The target is a DUF7344 domain-containing protein from Haloarcula sp. K1. Its binding site combines a helical surface with a neighbouring strand and loop, and the binder is an antibody Fv.

Target sequence: MPEFHADEWSQTIIDYLTDADDRTASLDALIEHIIDQETNAVAPDRETVTYEVVHACLPTLAESGVVTFDERTETITYRPPPAR

Starting design: VH: EVQLVESGGGLVQPGGSLRLSCAASGFTFSDHFMSWVRQAPGKGLEWVSLILSLGTALYADSVKGRFIISRDNSKNTLYLQMNSLRAEDTAVYYCARFEVSTSTLVWGQGTTVTVSS VL: DIQLTQSPSFLSASVGDRVTITCRASQGLGSGLAWYQQKPGKAPKLLIYGASTLQSGVPSRFSGSGSGTEFKLTISSLQPEDFATYYCQQTGGSFPMTFGQGTRLEIK

A model of the two together, with the target as the first chain:
């Protein structure tokens, strides 16, 4: 039974974006990164990763203000907390 | 106002094919993920497919390999090509806009597909 | 797949009654549950998302509660237009998207 990975993959998304140029990445790049981070022995299929990122990770991250998601271009941008 | 109007339903024999269309208006179609959900007569709701803005498609296992979701953003139209139809595919098919922020659906009117000998 | 089981499957009630419908998930969903209302011959309409957030335009007599594996939809004072079938949908679970089997609410 595959485990639900939303917390783990949400952190993976944040880590990837903070290292990316302009703190922005395509959904496709994020999904490829998640798949590549998993060991070659038990890689999650792309369909499952795509669904859980779209269904669980992005809504949670966007609601909390950590990322913005542009649905038209399928791009995600990290929004660091506002400076004081 | 969001409007989703499905068409292309009808009676078809098992093993046949049918193409459903969904005309969208009242929102920027290319900005949104879209879905098909079906409801067999007197039964509950079953998710069929999801298509992302740039065309990536996901399918329920029950239709994988037989159904193809597609979109034409220039025509504000969602499609479902249904091949190798079976009696259990008989249902009302709803076009829906997928709301990423809440993971919920805004539903169209539905179109009826009947697969019968 | 995440199974959503609604109880009761059928409910008969009078106008003015307080009605509660339960949705139980086979896995924890956090707050990721939505409720829809469907009248005969019509498409479902969203009532509640995020377990407890009322959709714009939905009457305040509707409320949602719960988290994890058990969720409830409550209608505080049933109105004639509330007789319908109600569905829950998991929005915080794994692939694929799934719905409860429905609860039909009819006039007594």
């Amino acid at each position: 039974m595959p485990e639900f990975h939303a917390d783990e993959w949400s952190q993976t998304i944040i880590d990837y974006l903070t290292d990316a140029d302009d703190r922005t990445a395509s959904l496709d790049a994020l999904i490829e990164h998640i798949i590549d981070q998993e060991t070659n022995a038990v890689a999650p299929d792309r369909e499952t990763v795509t669904y859980e990122v779209v269904h669980a990770c992005l809504p949670t991250l966007a609601e909390s203000g950590v990322v913005t998601f542009d649905e038209r271009t399928e791009t995600i941008t990290y929004r660091p907390p506002p400076a004081r | 106002e969001v409007q989703l109007v499905e068409s292309g339903g009808g009676l078809v024999q098992p093993g046949g094919s049918l193409r459903l269309s969904c005309a969208a208006s009242g929102f920027t179609f290319s900005d949104h993920f879209m879905s098909w959900v079906r409801q067999a007569p007197g039964k509950g709701l079953e998710w069929v497919s999801l298509i992302l803005s740039l065309g990536t498609a996901l399918y329920a296992d029950s239709v994988k390999g037989r159904f193809i979701i597609s979109r034409d953003n220039s025509k504000n139209t969602l499609y479902l090509q249904m091949n190798s139809l079976r009696a259990e595919d008989t249902a009302v098919y709803y076009c829906a806009r997928f709301e990423v922020s809440t993971s919920t659906l805004v539903w169209g009117q539905g179109t009826t597909v009947t697969v019968s000998s | 797949d995440i199974q959503l089981t609604q109880s009761p499957s059928f409910l008969s009630a009078s106008v003015g009654d307080r009605v509660t419908i339960t949705c139980r998930a086979s896995q924890g969903l956090g707050s990721g549950l939505a409720w829809y209302q469907q009248k005969p011959g019509k498409a479902p309409k969203l009532l509640i998302y995020g377990a407890s957030t009322l959709q714009s335009g939905v009457p305040s007599r509707f409320s949602g509660s719960g988290s994890g594996t058990e969720f409830k939809l409550t209608i505080s004072s049933l109105q004639p237009e509330d007789f319908a079938t109600y569905y829950c949908q998991q929005t915080g679970g794994s692939f694929p998207m799934t719905f409860g089997q429905g609860t039909r609410l009819e006039i007594k």

Antibody residues carry H: or L: for the heavy or light chain, each numbered sequentially, and target residues have no prefix. Every structure and binding outcome here is a computer prediction, not a measurement. Each mutant is compared with the reference, the best design so far.

## Around Y51 and H55

What does H:F98K + H:S103I + L:F95W do? H:F98 rests on V54, H:S103 hydrogen-bonds to the H55 backbone, and L:F95 lies against E47 and Y51.

Predicted affinity falls. H:K98 and H:I103 both contact H55, but the backbone bond is gone, and L:W95 keeps only Y51. H:Y59 also loses its bond to E47, so the cost may be spread across the site.

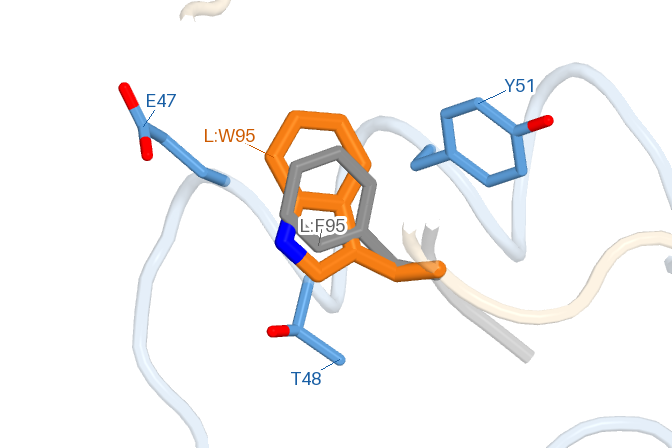
L:F95W beside E47, T48 and Y51, with the old side chain gray, the new one orange and target residues blue. Each close-up shows one of several predicted models, with close polar atoms joined by dashes; some don't hold up in repeat predictions, and the text doesn't count them.

## The F69 patch and E52

How does H:F33Y + H:V100L + L:S94K fare? H:F33 covers V54, F69 and E74, H:V100 meets F69 and E71, and L:S94 only grazes F4, Y51 and E52.

The mutant is predicted to bind more weakly. L:K94 forms a salt bridge with E52, but both heavy-chain positions leave F69, and H:S53 and H:S103 each lose a hydrogen bond. Those losses probably outweigh the new charge pair.

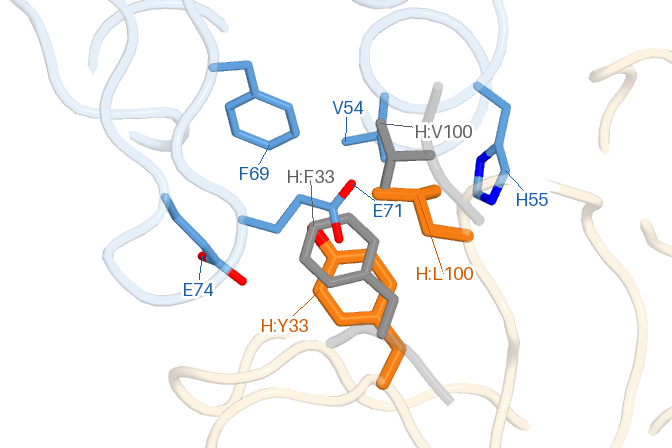
H:V100L and H:F33Y with V54, H55, F69, E71 and E74.

## Two backbone bonds

What about H:L54V + L:T91M? H:L54 lies against E74 and bonds to it through its backbone, while the L:T91 backbone bonds to H55.

The pair is predicted to be severely damaging. H:V54 keeps both E74 contacts, whereas L:M91 hardly reaches H55. The lost bond is the visible suspect, though neither edit is tested alone.

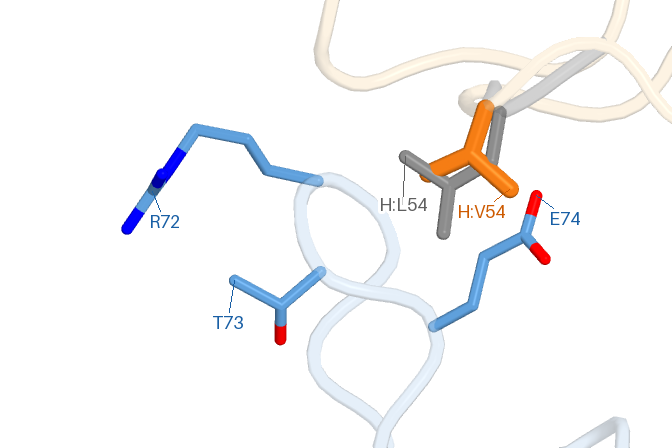
H:L54V beside R72, T73 and E74.

## Rings in CDR-H2

How does the site take H:L52F + H:L58Y? H:L52 touches E74, and H:L58 sits on E47, T50 and Y51.

Predicted affinity drops. H:F52 adds L27 and T50, and H:Y58 hydrogen-bonds to T50, but H:Y58 and L:M97 no longer lie against Y51, and the H:Y59 bond to E47 disappears. The rings may disturb the fit around Y51.

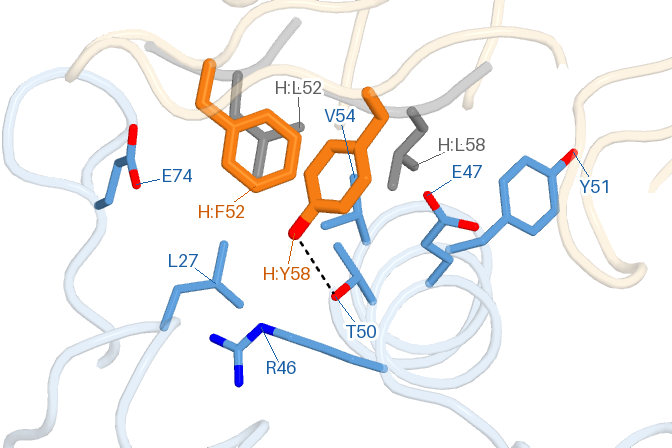
H:L52F and H:L58Y with L27, E47, T50, Y51 and E74.

## Aromatics facing F69

What follows from H:F33Y + H:V100F + L:Q27G? Both heavy-chain residues contact F69, while L:Q27 just brushes M1.

Weaker binding is predicted. H:F100 extends to target L58 and P59, but H:Y33 gives up E74, H:D31 leaves R72, and L:G27 has no steady contact. The tyrosine's hydroxyl may sit poorly on this largely nonpolar patch.

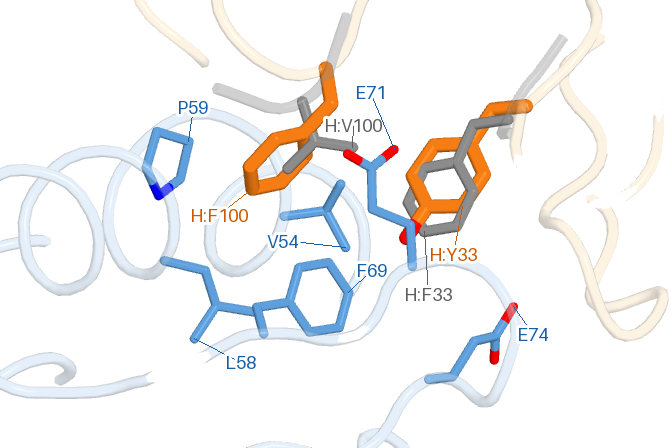
H:V100F and H:F33Y with V54, L58, P59, F69 and E71.

## Histidine at H:33

And H:F33H + H:V100L? The original pair shares F69, with H:F33 also on V54 and E74, and H:V100 on E71.

Predicted affinity falls sharply, and the model finds no reliable binding arrangement. Histidine is smaller and more polar than phenylalanine, so it plausibly covers V54 and F69 less well.

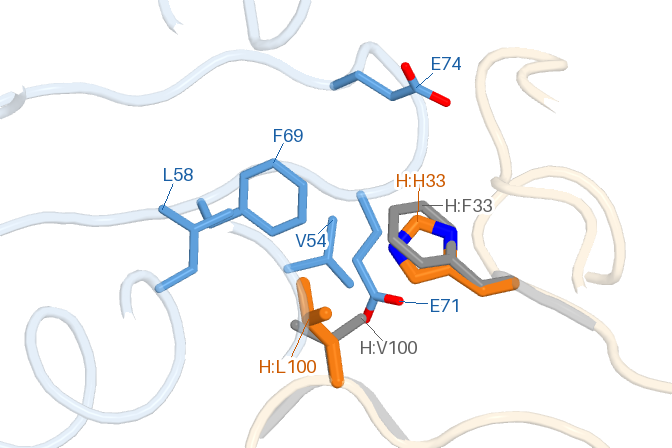
H:V100L and H:F33H laid onto the reference pose, near V54, F69 and E71.

## Both sides of E74

What happens with H:F33Y + H:L54G? Both old side chains lean on E74, and H:L54 adds a backbone bond.

This is predicted to be highly damaging, with no dependable pose to inspect. Glycine removes a side chain and makes the backbone more flexible, which could loosen the hold on E74.

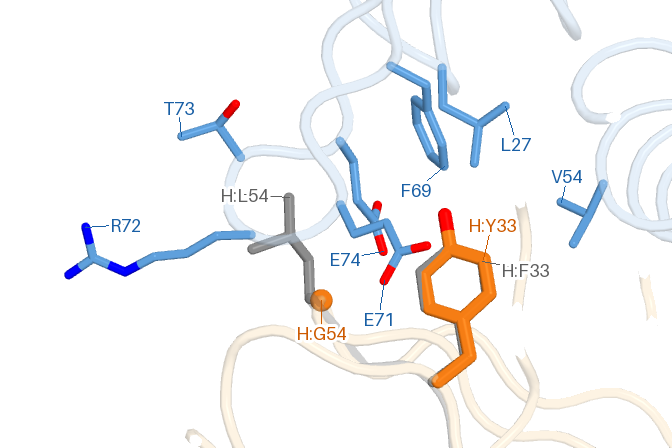
H:F33Y and H:L54G with V54, F69, R72 and E74.

## CDR-L3 and R72

Where does H:D31S + L:G92A + L:S94K lead? H:D31 rests on R72, the L:G92 backbone bonds to H55, and L:S94 skims E52 and its neighbours.

The mutant is predicted to bind more tightly and becomes the reference. H:S31 and L:A92 make only faint contact, but L:K94 again pairs with E52, while H:L50 gains Y51 and H:F98 gains H55. The salt bridge is a likely contributor, this time with H:F33 and H:V100 intact.

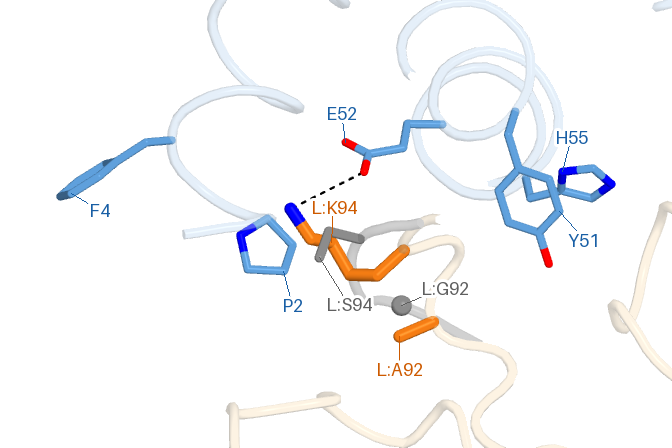
L:S94K and L:G92A with F4, Y51, E52 and H55.

## The E47 end

What comes of H:S30D + H:L58K + L:F95I? H:S30 grazes R72, H:L58 covers E47, T50 and Y51, and L:F95 now spans E47, T48 and Y51, with a backbone bond to E52.

Predicted affinity drops steeply and the pose becomes uncertain. Although E47 is acidic, lysine may be a poor substitute for nonpolar contact with T50 and Y51.

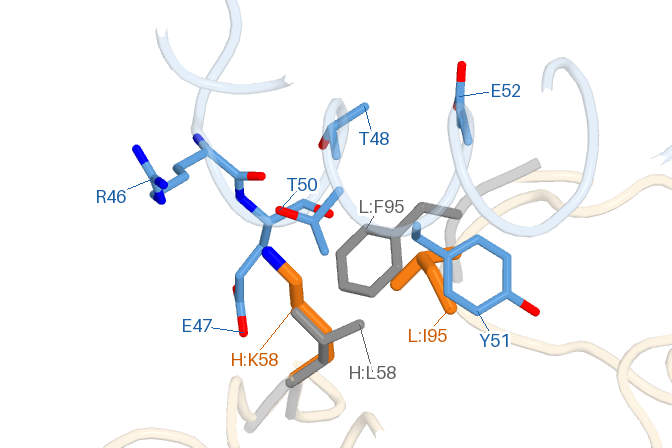
L:F95I and H:L58K laid onto the reference pose, near E47, T48, T50 and Y51.

## Arginine near E74

How about H:F33M + H:L52R + L:A92V? H:F33 sits on V54 and F69, H:L52 on E74, and L:A92 lightly meets H55 and A56.

Far weaker binding is predicted, without a trustworthy structure. Losing the ring over F69 or crowding the interface with arginine could each be responsible.

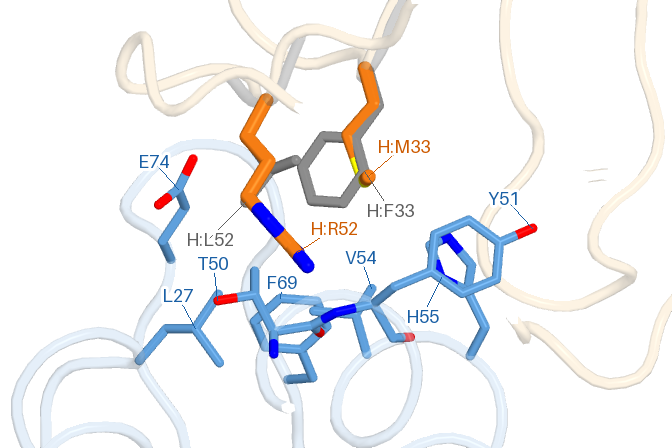
H:L52R and H:F33M laid onto the reference pose, near V54, F69 and E74.

## Along the R72 loop

What does H:S30Q + H:L54Y bring? H:S30 is at the fringe of R72, and H:L54 holds E74 through side chain and backbone.

The edits are predicted to be strongly damaging. No convincing pose emerges, so the contacts cannot say why.

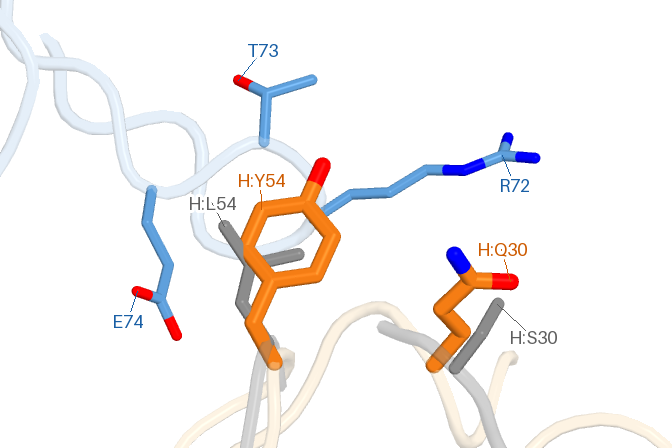
H:L54Y and H:S30Q beside R72, T73 and E74.

## Longer, flexible side chains

How does H:S103R + L:A92G + L:F95M compare? H:S103 and L:A92 now only brush H55, while L:F95 lies across E47, T48 and Y51.

The combination is predicted to be advantageous and becomes the reference. H:R103 reaches H55 and P59, L:M95 retains E47 and Y51, and H:W47 replaces H:L50 against Y51. L:G92, the starting residue restored, just grazes A56. Arginine's reach and methionine's adaptable shape may both help.

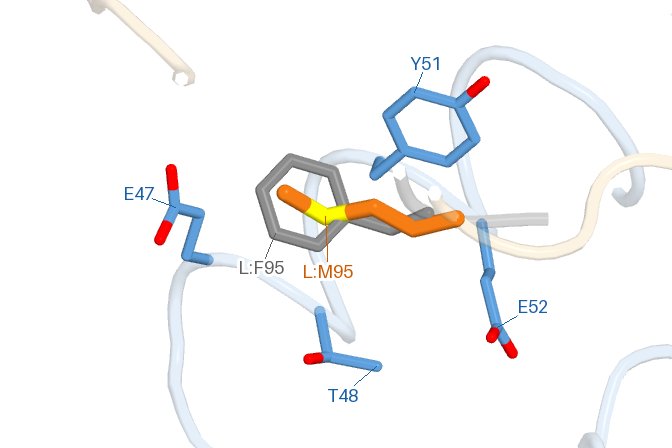
L:F95M with E47, T48, Y51 and E52.

## From E74 to P59

What is the effect of H:L54Y + H:F98L + H:R103N? H:L54 grips E74, H:F98 touches H55, and H:R103 spans H55 and P59.

Predicted affinity declines. H:Y54 keeps E74, adds T73 and bonds to the R72 backbone, so tyrosine can fit here. H:L98 and H:N103 stay on H55, but the P59 contact goes, and H:L52 and H:S53 lose contacts too, perhaps outweighing the gains.

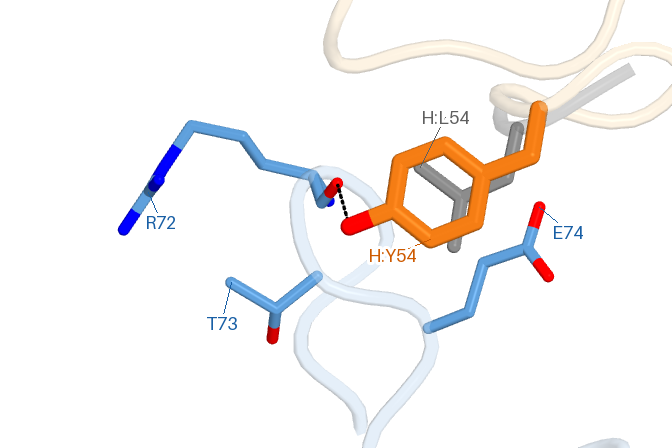
H:L54Y beside R72, T73 and E74.

## Tryptophan at H:103

What about H:Y59L + H:R103W + L:G28S? The H:Y59 backbone bonds to E47, H:R103 lies on H55 and P59, and L:G28 has no steady partner.

The mutant is predicted to bind much more weakly. H:W103 meets Y51 and bonds to H55 but misses P59, H:L59 loses the E47 bond, and L:S28 stays uninvolved. Weakening both ends of the helical site may explain it.

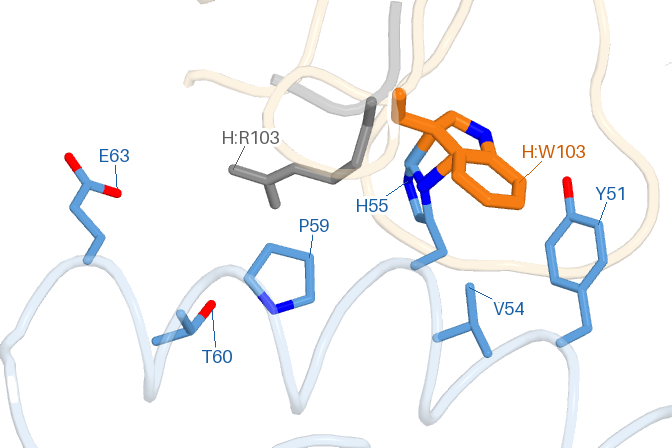
H:R103W with Y51, H55, P59 and T60.

## Bulk along CDR-H2

How does H:S53L + H:T56I + H:Y59W turn out? H:S53 bonds to E71 and E74 and touches R72, H:T56 skims D28, and H:Y59 bonds to E47.

Predicted affinity plunges, and no pose is credible. Leucine lacks the hydroxyl that serine offers the E71 backbone, a plausible part of the loss.

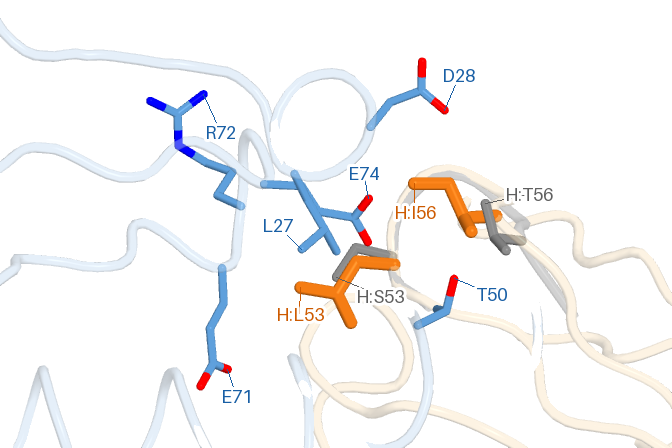
H:S53L and H:T56I with D28, E71, R72 and E74.

## Backbone freedom

What do we get from H:A57G + L:P96S? H:A57 only brushes E47, and L:P96 only brushes Y51.

The pair is predicted to be very damaging. L:S96 gains a backbone bond to Y51, but L:M95 slips off that ring and H:G57 has no steady contact. Both edits add flexibility, so the loops may hold their shape less well.

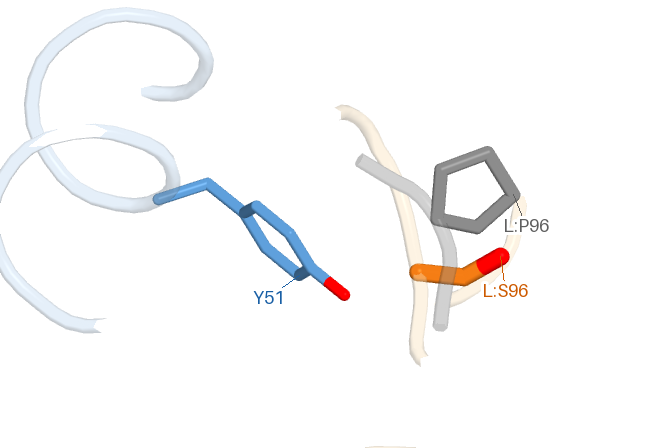
L:P96S beside Y51.

## Tyrosines across the site

What happens with H:F33Y + H:F98Y + L:G93Y? H:F33 covers V54 and F69, H:F98 meets H55, and L:G93 lightly touches Y51, E52, H55 and A56.

Much weaker binding is predicted. H:Y33 keeps its partners and H:Y98 adds a bond to H55, while H:V100 leaves F69 and L:Y93 only grazes E52. These modest shifts do not fully explain so large a loss.

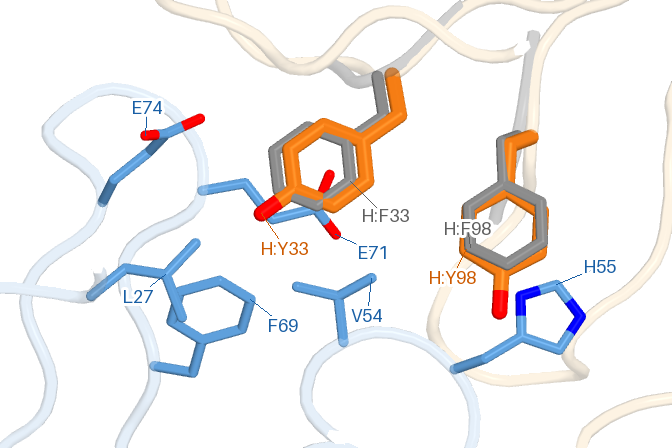
H:F33Y and H:F98Y with V54, H55, F69 and E74.

## Branched side chains in CDR-H2

How does H:A57T + H:L58V fare? H:A57 skims E47, and H:L58 rests on E47, T50 and Y51.

Predicted affinity rises, and this mutant becomes the reference. Both positions keep their partners, while H:F33 gains E74, H:F98 gains V54, and H:V100 trades F69 for P59. H:R103 and L:M95 each shed a contact. The shorter valine may let the binder settle differently, though the two edits cannot be separated.

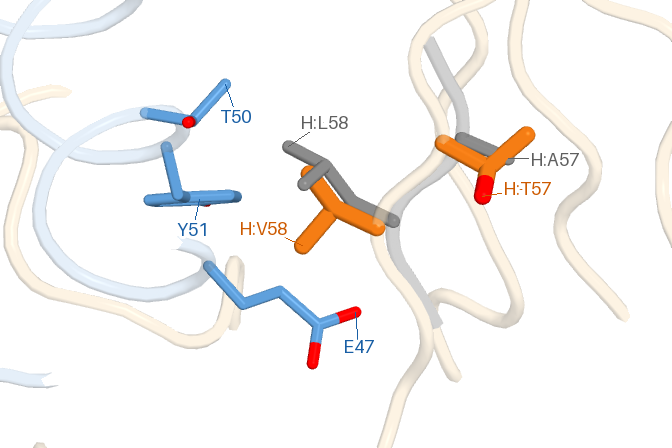
H:L58V and H:A57T with E47, T50 and Y51.

## What this target wants

The best design carries H:D31S + H:A57T + H:L58V + H:S103R + L:S94K + L:F95M. It is predicted to bind far more tightly than the start, with a confidently modelled interface.

Final design: VH: EVQLVESGGGLVQPGGSLRLSCAASGFTFSSHFMSWVRQAPGKGLEWVSLILSLGTTVYADSVKGRFIISRDNSKNTLYLQMNSLRAEDTAVYYCARFEVSTRTLVWGQGTTVTVSS VL: DIQLTQSPSFLSASVGDRVTITCRASQGLGSGLAWYQQKPGKAPKLLIYGASTLQSGVPSRFSGSGSGTEFKLTISSLQPEDFATYYCQQTGGKMPMTFGQGTRLEIK

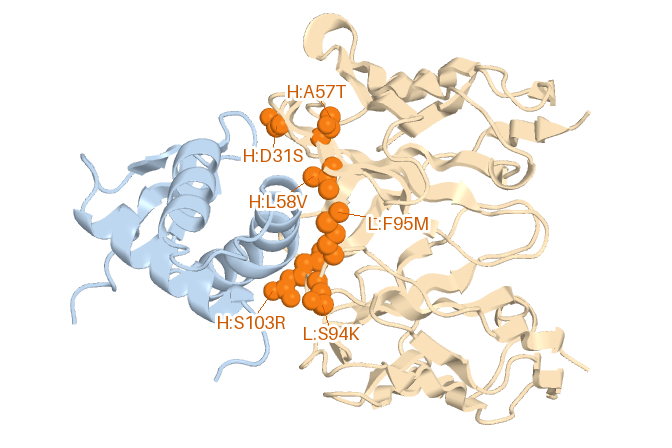
The final complex, target pale blue and binder pale orange, with side chains that differ from the start as orange spheres.

Edits always come in groups, so these preferences are inferences. The predictions favor phenylalanine at H:33 over V54 and F69, supported by H:F98 and H:V100. Every mutant replacing H:F33 is predicted to bind more weakly. Along E71 to E74, they favor the small, hydrogen-bonding H:S53 between the leucines H:L52 and H:L54.

Around Y51, they favor compact valine at H:58 and flexible methionine at L:95, with H:W47 alongside and H:K64 paired with E47. At H:103 they favor a long arginine, which in the final model touches P59 and bonds to T60 and the H55 backbone. Lysine at L:94 may help near E52, although that bridge is not among the final model's main contacts.

The predictions argue against extra bulk or charge at H:52 and H:58, glycine in place of H:L54 or H:A57, and giving up L:P96. Above all, they disfavor adding contacts at the expense of the existing fit around Y51 and E74.